Nanobody mutants against an FeS cluster biogenesis domain-containing protein from Bacillales

Target sequence: MNIRVTPSAKEALQNVEQNQMIQLSFDRGSCDIVNTIYEMKIISKRSLQPYEKVVTVEDLEFIVDDDMEEVYDNELVIDHAAGAFVFKNHNQIFNNRVGLRYINS

Starting nanobody sequence: EVQLVESGGGLVQPGGSLTLSCAASGSGFRKYILAWYRQAPGKKRELVAGIDHRGRTEYADSVKGRFTISRDNAKNSVYLQMNSLRAEDTAVYYCAVKSVKVPGELHWGQGTLVTVSS

Structure prediction before any mutation:
């Protein structure tokens, strides 16, 4: 999967530490399944599941799953605008208010 | 966009079974969260069952163990197997879809009536 991080998104992620990873996560939180959408989770480094892989962009390590590669057609631009993260490609914006959560151990 | 057509509703006695089907048109079926909702007269529309693009499922407490949601990506279809039907299951059942990557409202079918009565 090709991930590009814009300069503004890189700056917005500057507090991600060297011992952390960014999981691109499809998680159902406290809501029903229909409220689930891909978001970012900042986590401590960990072993990957068999369906996960790491994509490294500069000094950022992203965990992606194989379903996400199909859903996004192997291409994602992560931007930051108007105080929020943006998931897009070169043709369209998918989500202009992507969640970011820090997950403590 | 996506069009949804439900079928399989009807009149059934308590304890009986029905299978609801929903056929989707358009591309990208594999990229949807699929759900069945129901609405009884005078009540709000409520989630019955959902299934995501990875095949993970969720059920309302009132139907757990009696209803099963499934999807067939080759046929662009989602199903609801309803067993051990009760009078309180009487409702219009709606098929619904939502993108896993784009936030937004659910897209609905026209509904199919299920009546459970002796």
């Amino acid at each position: 999967m090709n991930i590009r991080v814009t300069p503004s998104a890189k700056e917005a992620l500057q507090n991600v530490e060297q011992n952390q990873m960014i999981q691109l996560s499809f998680d159902r939180g406290s809501c029903d399944i229909v409220n689930t959408i891909y978001e970012m989770k900042i986590i401590s480094k960990r072993s990957l599941q068999p369906y996960e892989k790491v994509v490294t962009v500069e000094d950022l390590e992203f965990i992606v799953d194989d379903d996400m590669e199909e859903v996004y057609d192997n291409e994602l631009v992560i931007d930051h605008a108007a105080g929020a993260f943006v998931f897009k490609n070169h043709n369209q914006i998918f989500n202009n208010r992507v969640g970011l959560r820090y997950i403590n151990s | 966009e996506v069009q949804l057509v439900e079928s399989g509703g009807g009149l059934v006695q308590p304890g009986g079974s029905l299978t609801l089907s929903c056929a989707a048109s358009g591309s990208g079926f594999r990229k949807y969260i699929l759900a069945w909702y129901r609405q009884a007269p005078g009540k709000k529309r409520e989630l019955v069952a959902g299934i995501d693009h990875r095949g993970r499922t969720e059920y309302a407490d009132s139907v757990k163990g009696r209803f099963t949601i499934s999807r067939d990506n080759a046929k662009n279809s989602v199903y609801l197997q309803m067993n051990s039907l009760r009078a309180e299951d009487t409702a219009v059942y709606y098929c619904a879809v939502k993108s896993v990557k784009v936030p937004g409202e659910l897209h609905w079918g026209q509904g199919t009536l299920v009546t459970v009565s002796s």

The site on the target combined a largely hydrophobic surface (Phe26, Ile33, Val34, Ile37, Tyr38, Val71, Tyr72 and Phe94) with charged residues, including Arg28, Asp32, Asp65, Asp67, Glu70 and Asp73. Numbering is sequential along each chain and follows no antibody scheme. All structures and binding outcomes were computed, and none was tested experimentally. Each mutant was made from and compared with the template, meaning the best design so far, initially the starting nanobody.

Replacing binder alanine 35 to glutamate was predicted to impair binding severely. Ala35, in CDR1, had only grazed target Val34, and the mutant could not be placed reliably. A larger, charged side chain probably did not fit there.

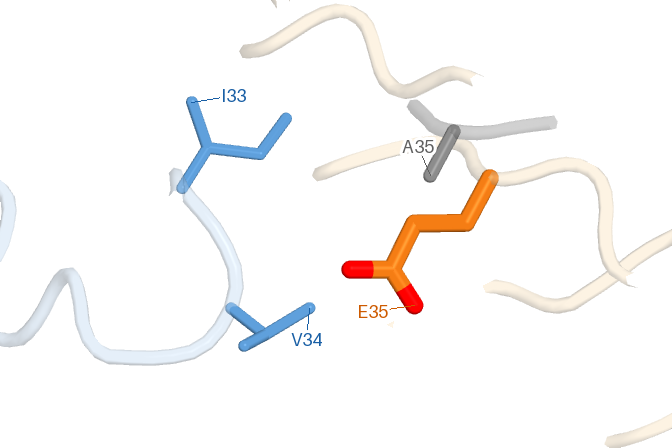
Alanine 35 (gray) to glutamate (orange), with target Ile33 and Val34 (blue). In every panel, a dashed line is a polar contact in that particular model; a bond that most other predictions lack is treated as absent in the text.

The mutant combining aspartate 52 to leucine with lysine 101 to phenylalanine ranked worse. Binder Asp52 had rested against target Phe26 and Ile33, while binder Lys101 had touched target Val71, Tyr72 and Phe94 and hydrogen-bonded to the Val71 backbone. No dependable complex emerged, and neither replacement could be blamed alone.

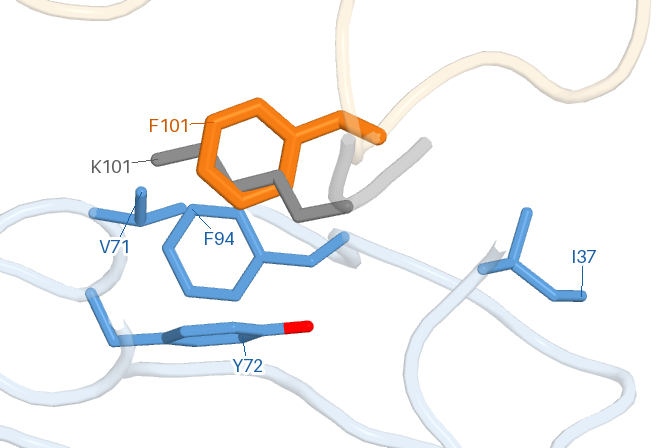
Lysine 101 to phenylalanine, with target Val71, Tyr72 and Phe94.

With isoleucine 51 to proline, predicted binding was far weaker. Binder Ile51 had scarcely met target Ile33, yet the mutant's binding mode was uncertain. Proline, which lacks an amide hydrogen, may have distorted the backbone supporting CDR2.

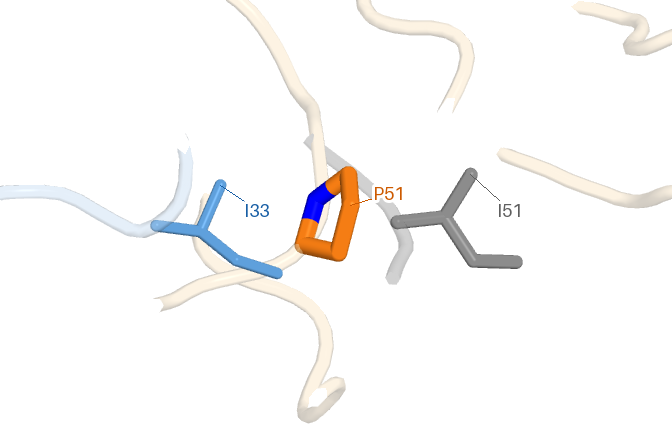
Isoleucine 51 to proline, overlaid on the template's pose near target Ile33.

Arginine 54 to asparagine, together with valine 100 to tryptophan, ranked far worse. Binder Arg54 had formed salt bridges with target Asp65 and Asp67, and binder Val100 had nestled against target Phe26 and Val71. Lost charge, added bulk or both could explain why no reliable complex was found.

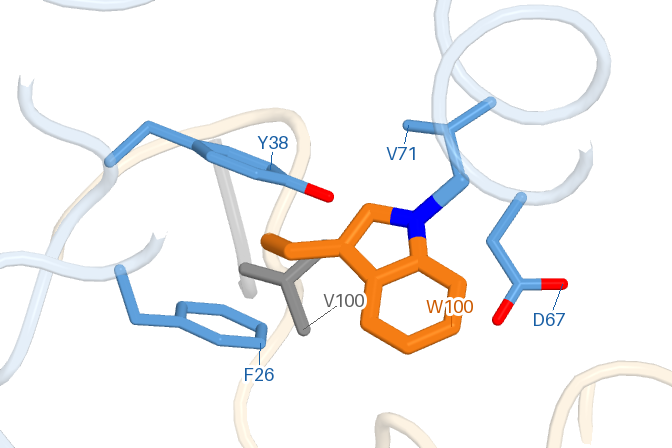
Valine 100 to tryptophan, with target Phe26, Tyr38 and Val71.

Valine 100 to asparagine was predicted to impair binding greatly, and left the nanobody's placement uncertain. Because asparagine is close to valine in size, the likely cost was putting a polar amide from CDR3 against nonpolar target Phe26 and Val71.

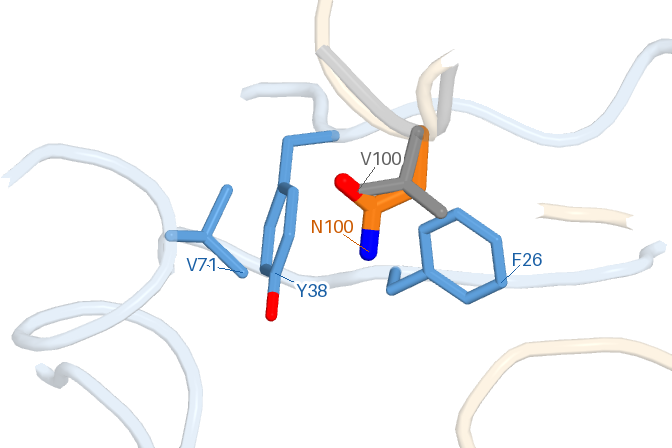
Valine 100 to asparagine, with target Phe26, Tyr38 and Val71.

The isoleucine 33 to arginine mutant ranked much worse. Binder Ile33, in CDR1, had sat against target Phe26, Ile33 and Val34, whereas arginine gave no credible complex. This hydrophobic cluster presumably could not accommodate a long, charged group.

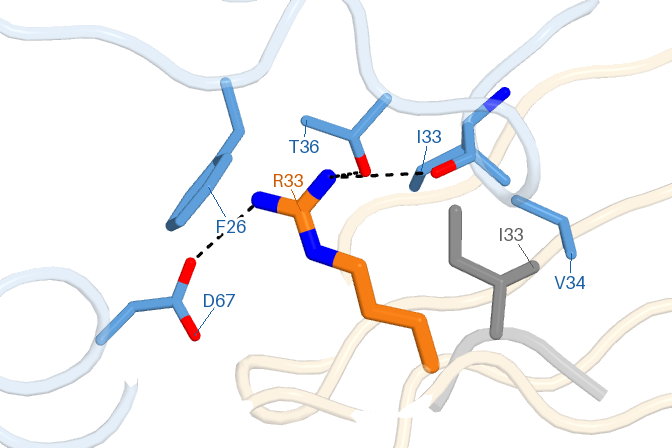
Isoleucine 33 to arginine, with target Phe26, Ile33 and Val34.

Pairing lysine 98 to glutamate with valine 100 to leucine made predicted binding far weaker, with no well-defined complex. Binder Lys98 had donated a hydrogen bond to the backbone of target Val34, which glutamate cannot do, and leucine may have crowded target Phe26 and Val71. The effects were not separated.

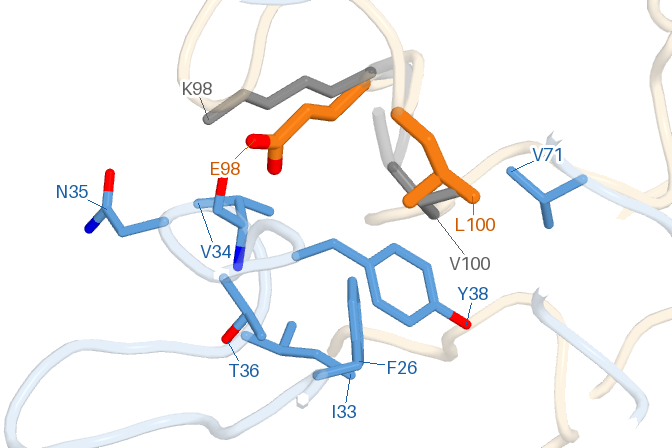
Lysine 98 to glutamate and valine 100 to leucine, overlaid on the template's pose near target Phe26, Val34 and Val71.

Arginine 54 to lysine was predicted to improve binding greatly, and this mutant became the template. In CDR2, Lys54 kept the salt bridges to target Asp65 and Asp67. Binder His53 gained packing against target Tyr38, while binder Glu58 lost packing against target Asp32. The more compact cation may have let the loop settle better, although these modest shifts did not fully explain the gain.

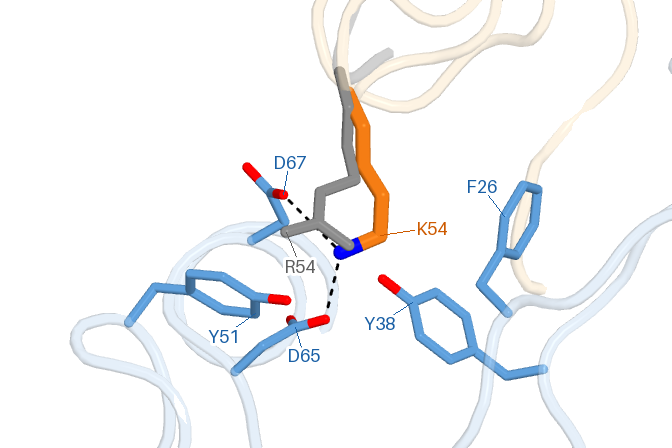
Arginine 54 to lysine, with target Tyr38, Asp65 and Asp67.

Alanine 35 to proline ranked far worse. Proline made fuller contact with target Val34 than alanine had, so the contacts did not explain the result. Like glutamate, it may have disturbed the nanobody's own fold at this position.

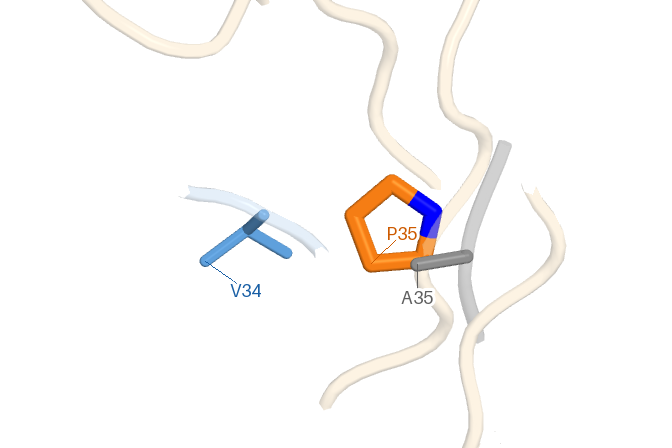
Alanine 35 to proline, with target Val34.

For glycine 50 to leucine plus valine 102 to isoleucine, predicted binding was weaker. Binder Leu50 reached target Arg28, binder Ile102 stayed against target Phe94, and CDR3 gained contacts elsewhere. However, binder Ile33 lost target Val34, and target Ile33 lost its packing with binder Asp52 and its backbone hydrogen bond with binder Glu58. Added bulk may have displaced this target loop.

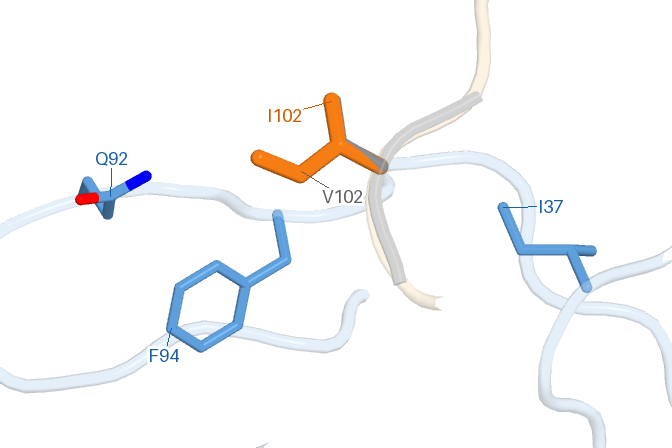
Valine 102 to isoleucine, with target Ile37, Gln92 and Phe94.

The arginine 56 to isoleucine mutant ranked better and became the template. Binder Arg56 had hydrogen-bonded to the backbone of target Phe26, whereas isoleucine only brushed target Arg28 and Ile33. Binder Lys54 also lost its salt bridge to target Asp67. These losses did not explain the improvement, though removing a positive charge near target Arg28 may have helped.

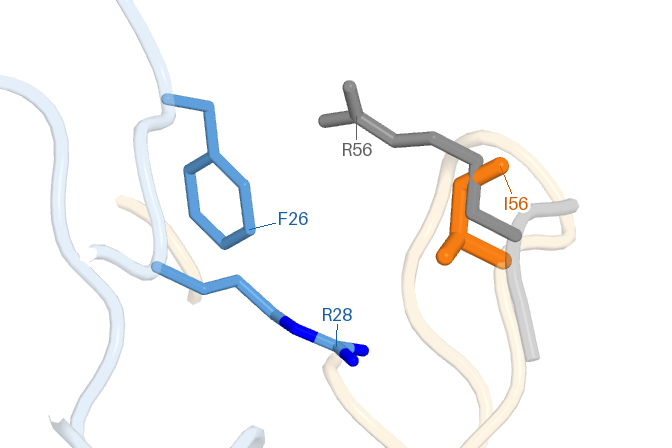
Arginine 56 to isoleucine, with target Phe26 and Arg28.

Arginine 30 to lysine, with lysine 101 to isoleucine, left predicted binding essentially unchanged, and the template was kept. Binder Lys30 traded salt bridges with target Asp67 and Glu70 for pairing with Asp73. Binder Ile101 gave up the hydrogen bond to target Val71 but added packing against Tyr38. Gains and losses may have balanced.

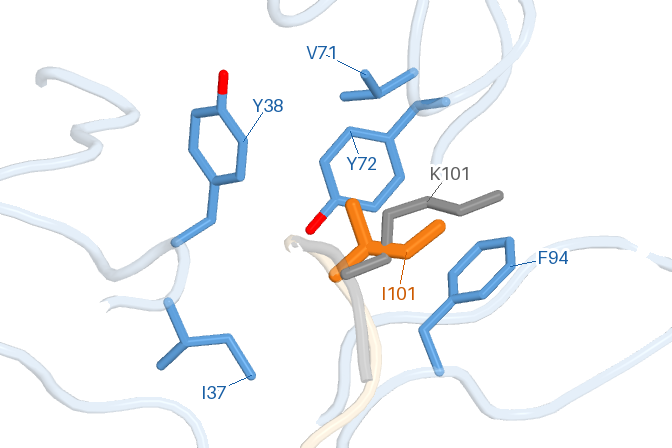
Lysine 101 to isoleucine, with target Tyr38, Val71, Tyr72 and Phe94.

Together, glycine 28 to serine and lysine 101 to arginine were predicted to improve binding, and both entered the template. Binder position 28 made no lasting target contact before or after. Binder Arg101 no longer packed against target Val71 but kept the hydrogen bond to its backbone and the contacts with Tyr72 and Phe94. Binder Glu58 regained a salt bridge with target Arg28. Neither replacement could be credited alone.

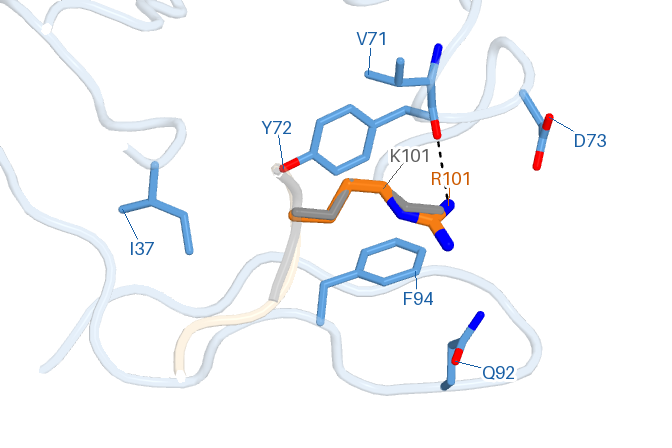
Lysine 101 to arginine, with target Val71, Tyr72 and Phe94.

Lysine 31 to valine ranked worse. This CDR1 residue still touched target Val71 but lost its salt bridge with target Asp73. New hydrogen bonds from binder Arg30 and Val100 to the target backbone apparently did not compensate.

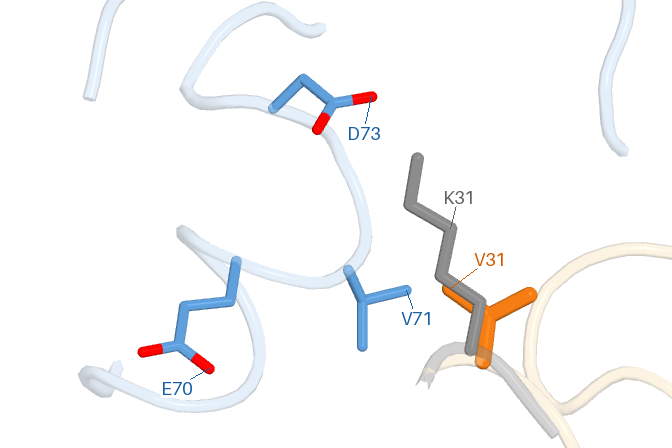
Lysine 31 to valine, with target Glu70, Val71 and Asp73.

Glycine 50 to tyrosine was predicted to impair binding. Where glycine had barely reached target Ile33, tyrosine lay against it and hydrogen-bonded to target Arg28. Despite further new contacts, binder Ile33 lost target Val34, and binder Asp52 lost target Phe26 and Ile33. The resemblance to the Leu50 mutant suggested that bulk here pried the hydrophobic contacts apart.

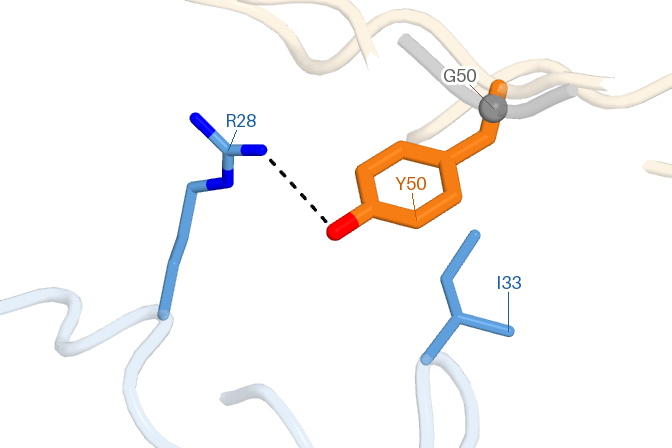
Glycine 50 to tyrosine, with target Arg28 and Ile33.

After isoleucine 33 to asparagine, predicted binding was much weaker and the complex poorly defined. Since a small polar residue fared badly as arginine had, target Phe26, Ile33 and Val34 appeared to need a nonpolar partner.

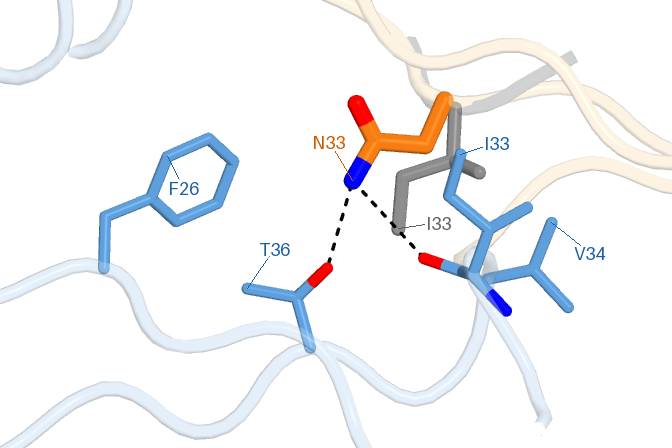
Isoleucine 33 to asparagine, with target Phe26, Ile33 and Val34.

Histidine 53 to tyrosine, combined with lysine 54 to tyrosine, ranked far worse and gave no reliable placement. Binder His53 had fitted among target Phe26, Tyr38, Asp67 and Val71, hydrogen-bonding to Tyr38, while binder Lys54 had paired with target Asp65. Crowding and lost charge were both plausible causes.

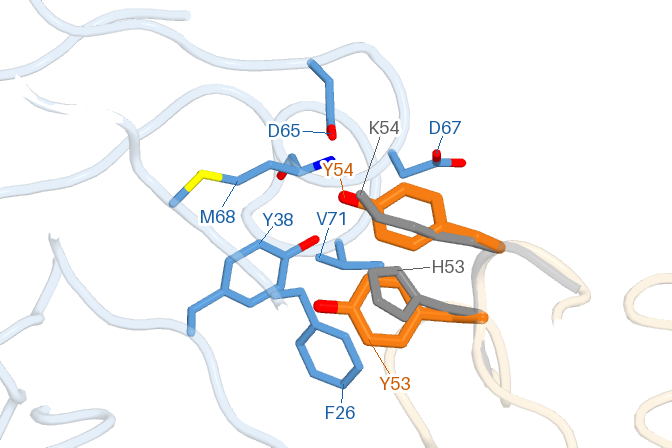
Histidine 53 and lysine 54 to tyrosine, overlaid on the template's pose near target Tyr38, Asp65 and Asp67.

On its own, lysine 54 to tyrosine was predicted to impair binding severely, leaving the complex uncertain. A neutral ring presumably suited target Asp65 and Asp67 poorly. This replacement could account for the preceding result, so the effect of binder Tyr53 remained unknown.

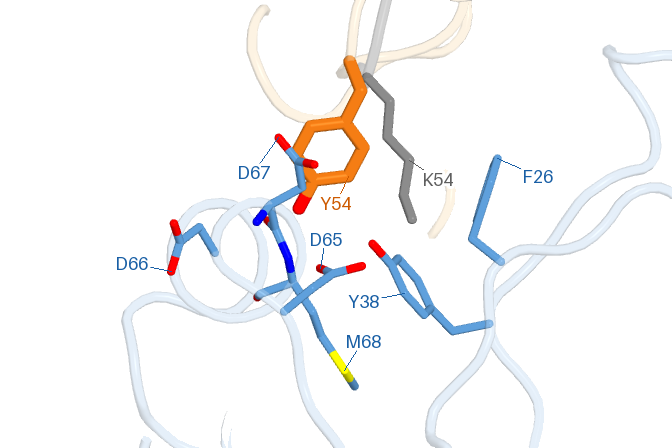
Lysine 54 to tyrosine, overlaid on the template's pose near target Asp65 and Asp67.

The glutamate 58 to lysine mutant ranked far worse and could not be positioned with confidence. Binder Glu58 had formed a salt bridge with target Arg28 and a hydrogen bond to the backbone of target Ile33. Losing these probably outweighed any relief of repulsion from nearby target Asp32.

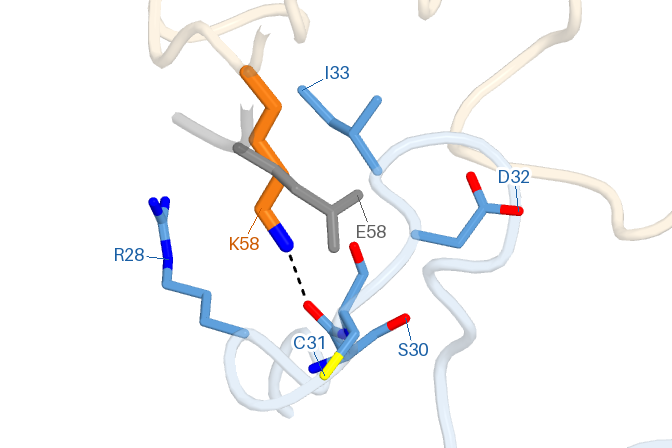
Glutamate 58 to lysine, with target Arg28, Asp32 and Ile33.

The best design carried glycine 28 to serine, arginine 54 to lysine, arginine 56 to isoleucine and lysine 101 to arginine. It ranked far better than the start, and its interface was predicted with confidence.

Final nanobody sequence: EVQLVESGGGLVQPGGSLTLSCAASGSSFRKYILAWYRQAPGKKRELVAGIDHKGITEYADSVKGRFTISRDNAKNSVYLQMNSLRAEDTAVYYCAVKSVRVPGELHWGQGTLVTVSS

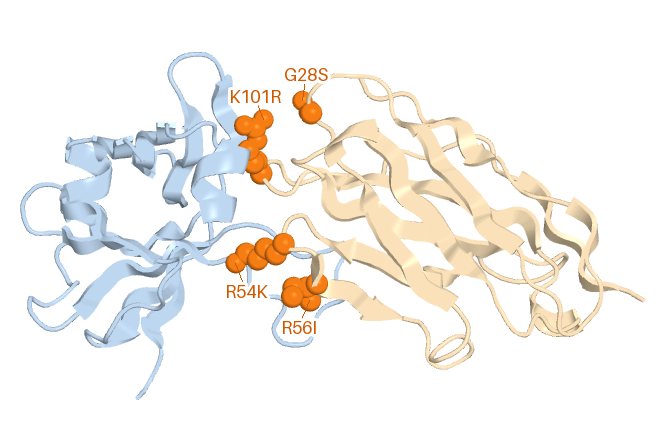
The final complex, with the target pale blue, the binder pale orange and the replaced side chains as orange spheres.

Overall, the predictions favored a close-fitting hydrophobic center bordered by complementary charges. At the center, binder Ile33 met target Phe26, Ile33 and Val34, while binder Val100 and His53 met target Phe26, Tyr38 and Val71. Compact nonpolar side chains suited binder positions 33 and 100. At the border, the favored binder residues were lysine at 54 facing target Asp65, lysine at 31 facing target Asp73, glutamate at 58 facing target Arg28, and isoleucine rather than arginine at 56. Binder position 101, against target Tyr72 and Phe94, appeared to accept lysine, arginine or isoleucine, although it was never varied alone. The predictions argued against polar residues at binder positions 33 and 100, bulk at 50, glutamate at 35, proline at 35 or 51, and removing or reversing the charges at 31, 54 and 58.